# A nanobody against a Corynebacterium DUF2283 protein

A strand tyrosine, set among acidic side chains, marks the binding site on this DUF2283 domain-containing protein from Corynebacterium. All structures and binding effects described here come from computational prediction, not from experiment.

Target sequence: MNFEYDPEADAAYLTLTQSGVLPEQQISAITTEGMEGEIEIDVDENGKVIGIEFVNASLILPSDFLKKSNRIS

Starting nanobody: EVQLVESGGGLVQPGRSLTLSCAASGFGSFFRSVGWYRQAPGKQRELVAAIARSETNYADSVKGRFTISRDNAKNSIYLQMNSLRPEDTALYYCAIGMYGRTVSTNEESYPYWGQGTQVTVSS

Co-folded model of the target and the binder:
């Protein structure tokens, strides 16, 4: 499981699979009032969640979590 | 497995146009951002253009001259290059990003790359 934060794009991605499979479907625009970004959930052809994108990541994720985020080897 | 194959490069005179194409095998049509990078000899690879679902980004040096587009039905990505200059000479790479909504200029956000196609602008 690998969480990467890109501060230039202010985007983060949680990778749940090592397979390199691209998404077949996506649950998009997941947000609520007061949330200044959104979440996208990538789903493969078997209905499995393979990754999660955080849009405007610094505005929707706790700052202490982002500061501790590093490459997961 | 995802494979990216660029085509359309060549030798052209300054002021002319070229269209680069990138054929992507696999799926994930409009769910990932796509981009074109270039690397001139002795320089770092730089983003030329990228397109995601909600935004497009161009390097300042190509704005107004280059246009990125994609055809999700054909799994193809295009770069229209007009008014070419000698400084546009480079190896041009097609790339698919990890984000679908967001454009990134960070190369580490692009896990899939083609082999590149050479564009040479010279008289």
């Amino acid at each position: 499981m690998n969480f990467e934060y890109d501060p230039e794009a202010d985007a983060a991605y949680l990778t749940l699979t090592q397979s390199g499979v691209l998404p077949e479907q996506q649950i998009s625009a997941i947000t609520t009032e007061g949330m200044e970004g959104e979440i996208e959930i990538d789903v493969d052809e078997n209905g499995k969640v393979i990754g999660i994108e955080f849009v405007n990541a610094s505005l929707i994720l706790p700052s202490d979590f982002l500061k501790k985020s590093n490459r997961i080897s | 497995e995802v494979q990216l194959v660029e085509s359309g490069g060549g030798l052209v005179q300054p002021g002319r146009s070229l269209t680069l194409s990138c054929a992507a095998s696999g799926f994930g049509s409009f769910f990932r951002s796509v981009g074109w990078y270039r690397q001139a000899p002795g320089k770092q690879r730089e983003l030329v253009a990228a397109i995601a679902r909600s935004e497009t980004n161009y390097a300042d040096s190509v704005k107004g001259r280059f246009t990125i587009s994609r055809d999700n039905a054909k799994n193809s990505i295009y770069l229209q290059m007009n008014s070419l200059r000698p400084e546009d000479t480079a190896l041009y790479y097609c790339a698919i990003g990890m984000y679908g909504r967001t454009v990134s200029t960070n190369e580490e956000s692009y896990p899939y790359w083609g082999q590149g196609t050479q564009v040479t602008v010279s008289s």

Numbering runs sequentially along each chain, without an antibody scheme. The tyrosine is target Y13. The binder's CDR3 lies against it and reaches target D6 and E53, while CDR1 covers target L22 through Q26. Each variant is built on and compared with the baseline, the best design so far.

## CDR3 and CDR1 around the target tyrosine

Y99F edits a CDR3 tyrosine that rests against target D6, A11, A12, Y13 and E53 and hydrogen-bonds to the A11 backbone. The variant ranks far higher and becomes the baseline. Phenylalanine keeps all the ring's packing partners without that bond, suggesting that the hydroxyl costs more to bury than it repays.

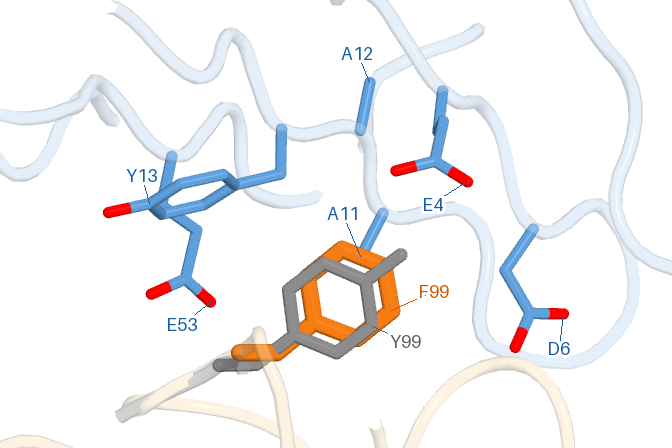
Y99F, with the old side chain gray, the new one orange, and target residues including A11, Y13 and E53 blue. Each close-up shows one of several predicted models, with close polar atoms joined by dashes; the description keeps to bonds found in a majority of the models.

R32Y replaces a CDR1 arginine that forms a salt bridge with target D42, hydrogen-bonds to Y13 and lies against L22 and P23. It is predicted to impair binding severely. Tyrosine retains only the P23 contact, probably because it lacks arginine's charge and flexible reach.

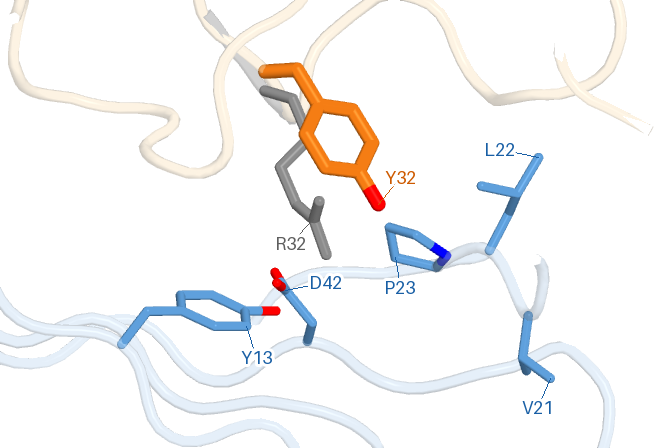
R32Y beside target Y13, L22, P23 and D42.

F31Y and M98S together alter a CDR1 ring spanning target P23 through Q26 and a CDR3 methionine touching target E4, Y13 and I72. The pair ranks far lower, and the binder cannot be placed reliably. Either the added ring hydroxyl or the loss of methionine's bulk could be responsible.

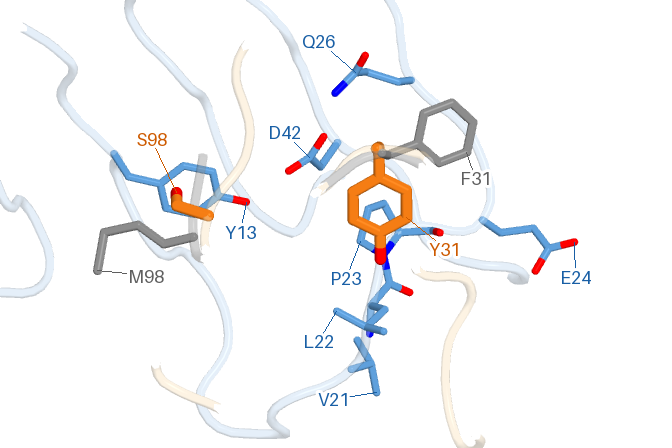
F31Y and M98S, overlaid on the earlier design's pose, near target Y13, P23, E24 and Q26.

M98W enlarges that same methionine, while E108S shortens a CDR3 glutamate that grazes target I72 and S73. The combination is predicted to be harmful. W98 keeps methionine's partners and S108 settles against I72, so the contacts leave the decline unexplained.

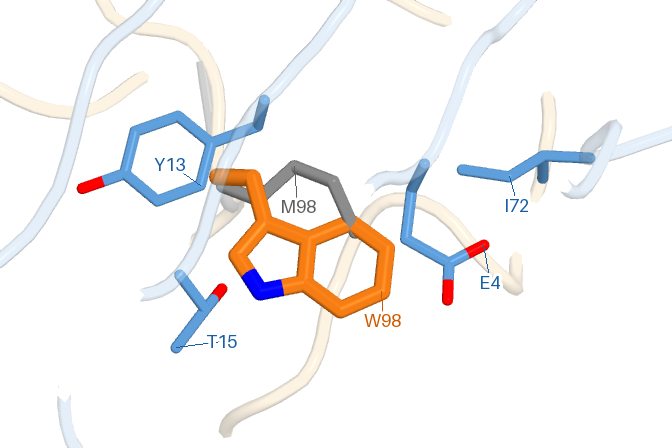
M98W among target E4, Y13, T15 and I72.

## Along the acidic strands

S109V removes a CDR3 hydroxyl that hydrogen-bonds to target D6. This variant ranks lower. Valine touches D6 and I72, but nonpolar contact with a carboxylate is probably a poor substitute for a hydrogen bond.

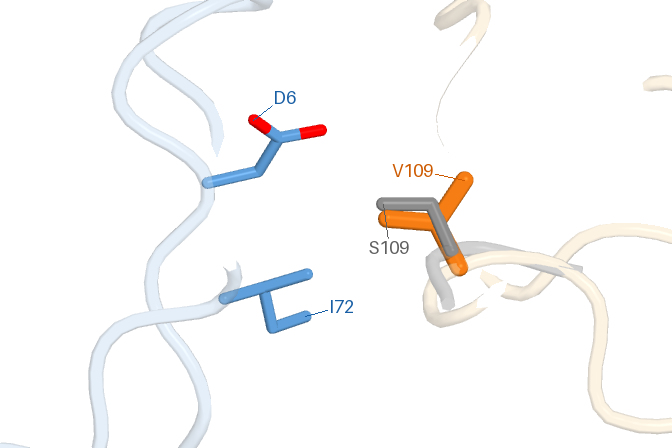
S109V with target D6 and I72.

R101L changes a CDR3 arginine that pairs with target E38, leans on V55 and bonds through its backbone to E53. The edit is predicted to be neutral and is not kept. Leucine contacts E38 and V55 and preserves the backbone bond, so the charge here appears dispensable.

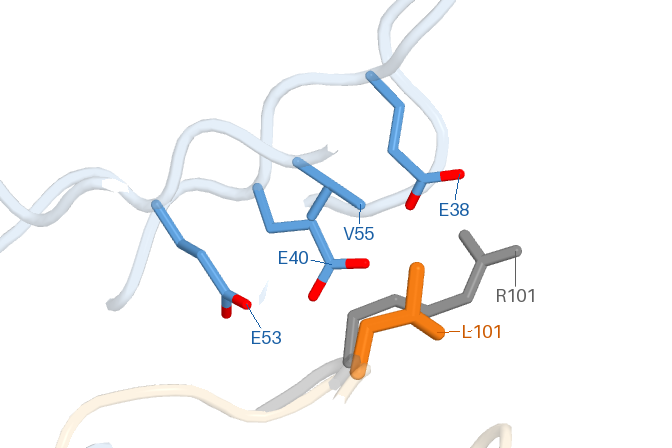
R101L near target E38, E40, E53 and V55.

F99Y returns the hydroxyl to the ring beside target Y13, and T102V changes a CDR3 threonine that skims target A9, A11, E53 and V55. Together they are predicted to impair binding. Y99 regains its bond to the A11 backbone, while V102 makes only glancing contact. Given the Y99F result, the hydroxyl is the likelier cause.

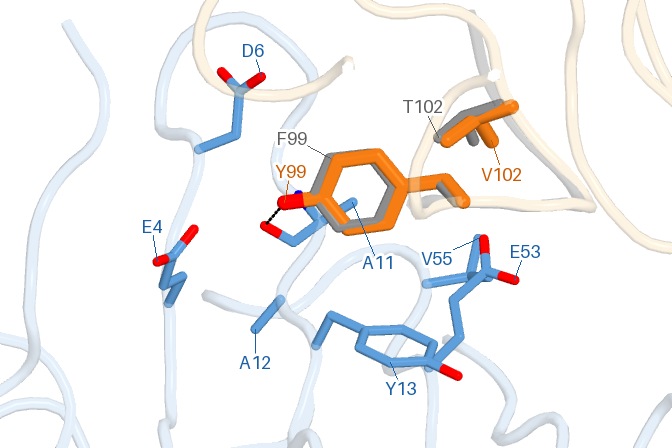
F99Y and T102V with target A11, Y13, E53 and V55.

R53N, in CDR2, and S109Y replace residues that hydrogen-bond to target Q26 and D6, respectively. The variant ranks about level with the baseline, which stays. N53 has no lasting contact, whereas Y109 lies against target Y5 and D6 and bonds to the Y5 backbone. Unlike valine, tyrosine may preserve a polar attachment here, although the two edits could also offset each other.

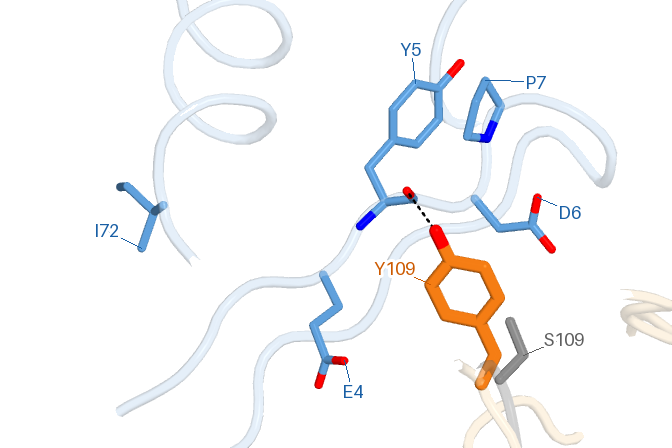
S109Y beside target Y5, D6 and I72.

## CDR1 and the middle of CDR3

F27L changes a CDR1 ring touching target E24, and S104K changes a CDR3 serine bonded to target D6. The pair is predicted to be strongly deleterious, and no dependable complex emerges. Lysine may be too long for serine's place despite the acidic surroundings, but its effect cannot be separated from the loss of the ring.

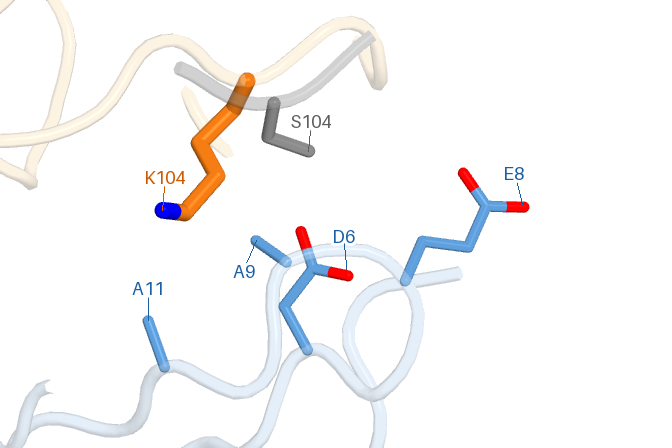
S104K near target D6, E8, A9 and A11.

M98R and F99Y edit adjacent CDR3 residues that both contact target Y13. This variant ranks lower. R98 gains a salt bridge to target E4 and keeps Y13 but leaves I72, and Y99 again bonds to A11. The restored hydroxyl could account for the decline, leaving arginine's own effect uncertain.

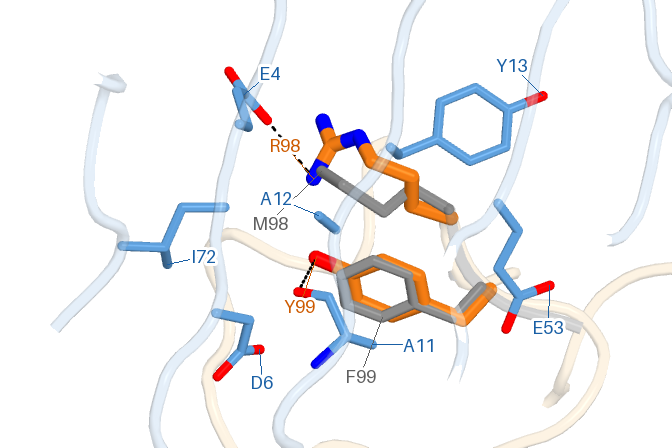
F99Y and M98R with target E4, A11, Y13 and I72.

R32E reverses the charge facing target D42, while S104M removes a hydroxyl bonded to target D6. These edits are predicted to be very harmful, and the binder's position becomes uncertain. Repulsion between E32 and D42 is plausible, though methionine may contribute too.

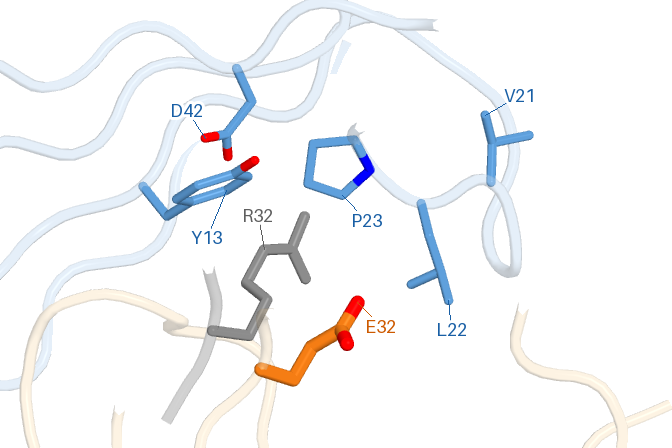
R32E near target Y13, L22, P23 and D42.

R32Y with M98R removes the arginine paired with target D42 and puts another in place of the methionine beside target E4, Y13 and I72. The variant ranks far lower, with no trustworthy binding arrangement. R32Y alone carries a large penalty, and an arginine at 98 apparently cannot compensate.

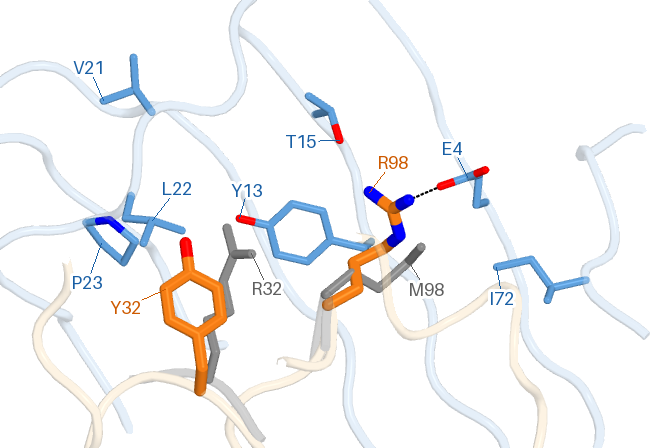
R32Y and M98R with target E4, Y13, L22, P23 and I72.

F27Y adds a hydroxyl to the ring at target E24, and G100H adds a side chain to a CDR3 glycine whose backbone bonds to target E53. The pair is predicted to impair binding greatly. H100 keeps that bond and adds others to target Q26 and D42, while Y27 touches L22. However, binder F31 loses target P23 through Q25 as binder F30 moves onto E24 through Q26. Histidine may crowd CDR1 out of position, though neither edit is tested alone.

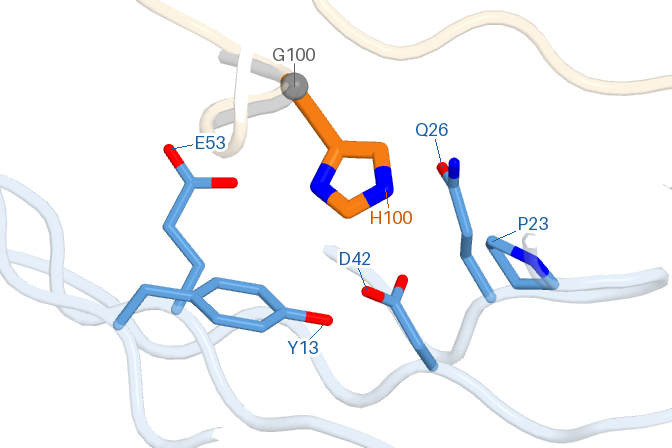
G100H among target Y13, Q26, D42 and E53.

## The target's loops and tail

E108D shortens the CDR3 glutamate that brushes target I72 and S73. It is predicted to be harmless but is not carried forward. D108 rests on I72, and binder T102 gains contacts with target A9, A11 and E53, apparently without net benefit.

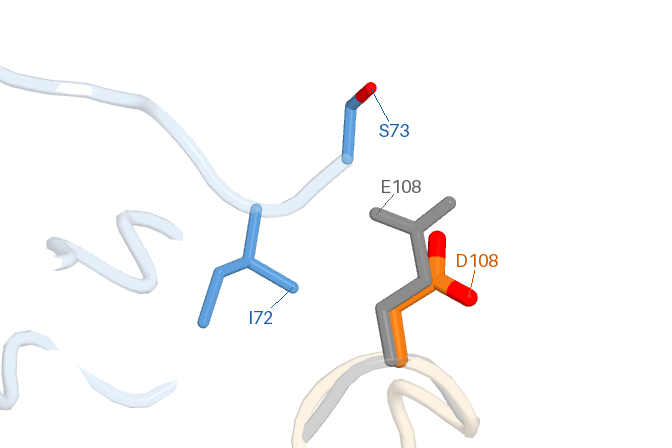
E108D beside target I72 and S73.

R32N puts a short, neutral amide in place of the arginine that reaches past target L22 and P23 to Y13 and D42. The variant ranks lower. Asparagine only grazes L22 and P23 and makes neither polar contact, again suggesting a need for length and positive charge.

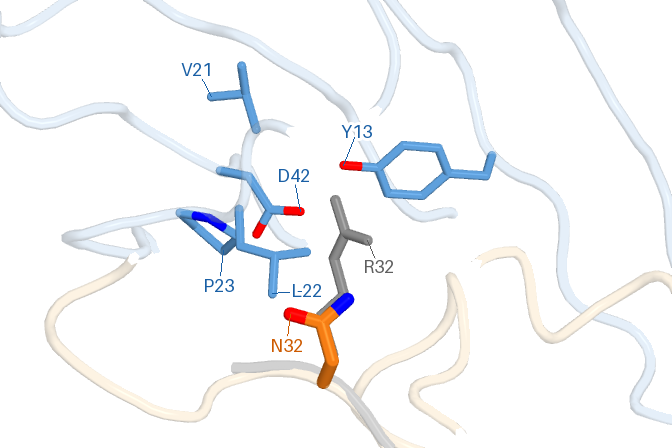
R32N with target Y13, L22, P23 and D42.

G28A alters a CDR1 glycine lightly touching target L22 and P23, and P111W replaces a CDR3 proline with no consistent target contact. The pair is predicted to improve binding and becomes the baseline. A28 makes no stable contact, but W111 spreads across target Y13, S19, G20 and L22. Covering this patch with a broad ring probably supplies the gain, although the edits are not separated. Binder R32 meanwhile loses its bond to Y13, and binder R53 gains one to target S28.

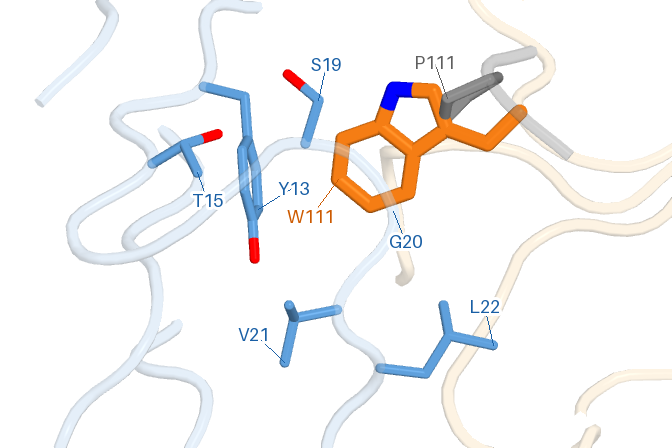
P111W against target Y13, S19, G20 and L22.

F30G removes a CDR1 ring with no persistent target contact, while V103I enlarges a CDR3 valine that just reaches target A9. The variant ranks higher, and both edits are kept. G30 remains uninvolved and I103 still only brushes A9, so the contacts do not explain the gain.

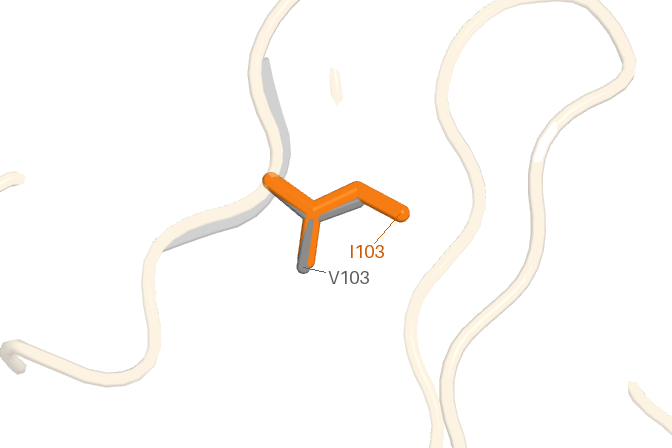
V103I, with no target residue close enough to be drawn.

## The whole interface

The best design overall carries G28A, F30G, Y99F, V103I and P111W. It ranks far higher than the start, and its interface is predicted with confidence.

Final nanobody: EVQLVESGGGLVQPGRSLTLSCAASGFASGFRSVGWYRQAPGKQRELVAAIARSETNYADSVKGRFTISRDNAKNSIYLQMNSLRPEDTALYYCAIGMFGRTISTNEESYWYWGQGTQVTVSS

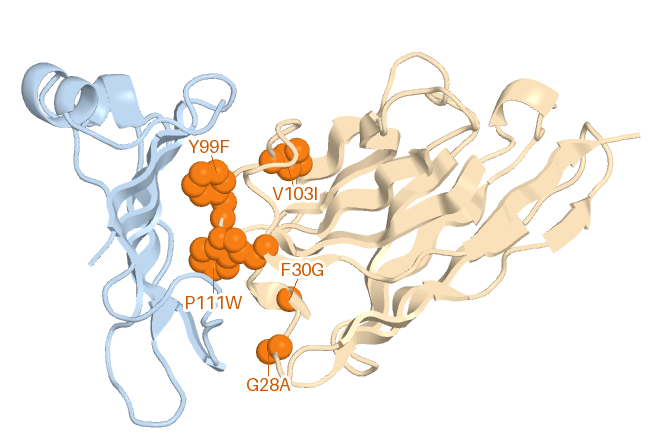
The final complex, with the target pale blue, the binder pale orange and side chains that differ from the start as orange spheres.

The predictions favor a phenylalanine at binder position 99, against target A11 and Y13, and a long, positive arginine at 32. That arginine's salt bridge to target D42 seems to matter more than its bond to Y13, which the best design lacks. They also favor a design with tryptophan at 111, covering target Y13 and the loop around G20.

Around these positions, the preferred binder keeps phenylalanines at 27 and 31, methionine at 98 and glycine at 100. Its backbone at 100 through 102 bonds to target E53, and its serines at 104 and 109 bond to target D6. Leucine at 101 and aspartate at 108 are tolerated.

The clearest things to avoid are a ring hydroxyl at 99, replacement of R32, and valine at 109. Larger side chains at 100 and 104 are also suspect, though that evidence comes only from paired edits. On this acidic target, an added positive charge or hydrogen bond does not by itself ensure better predicted binding.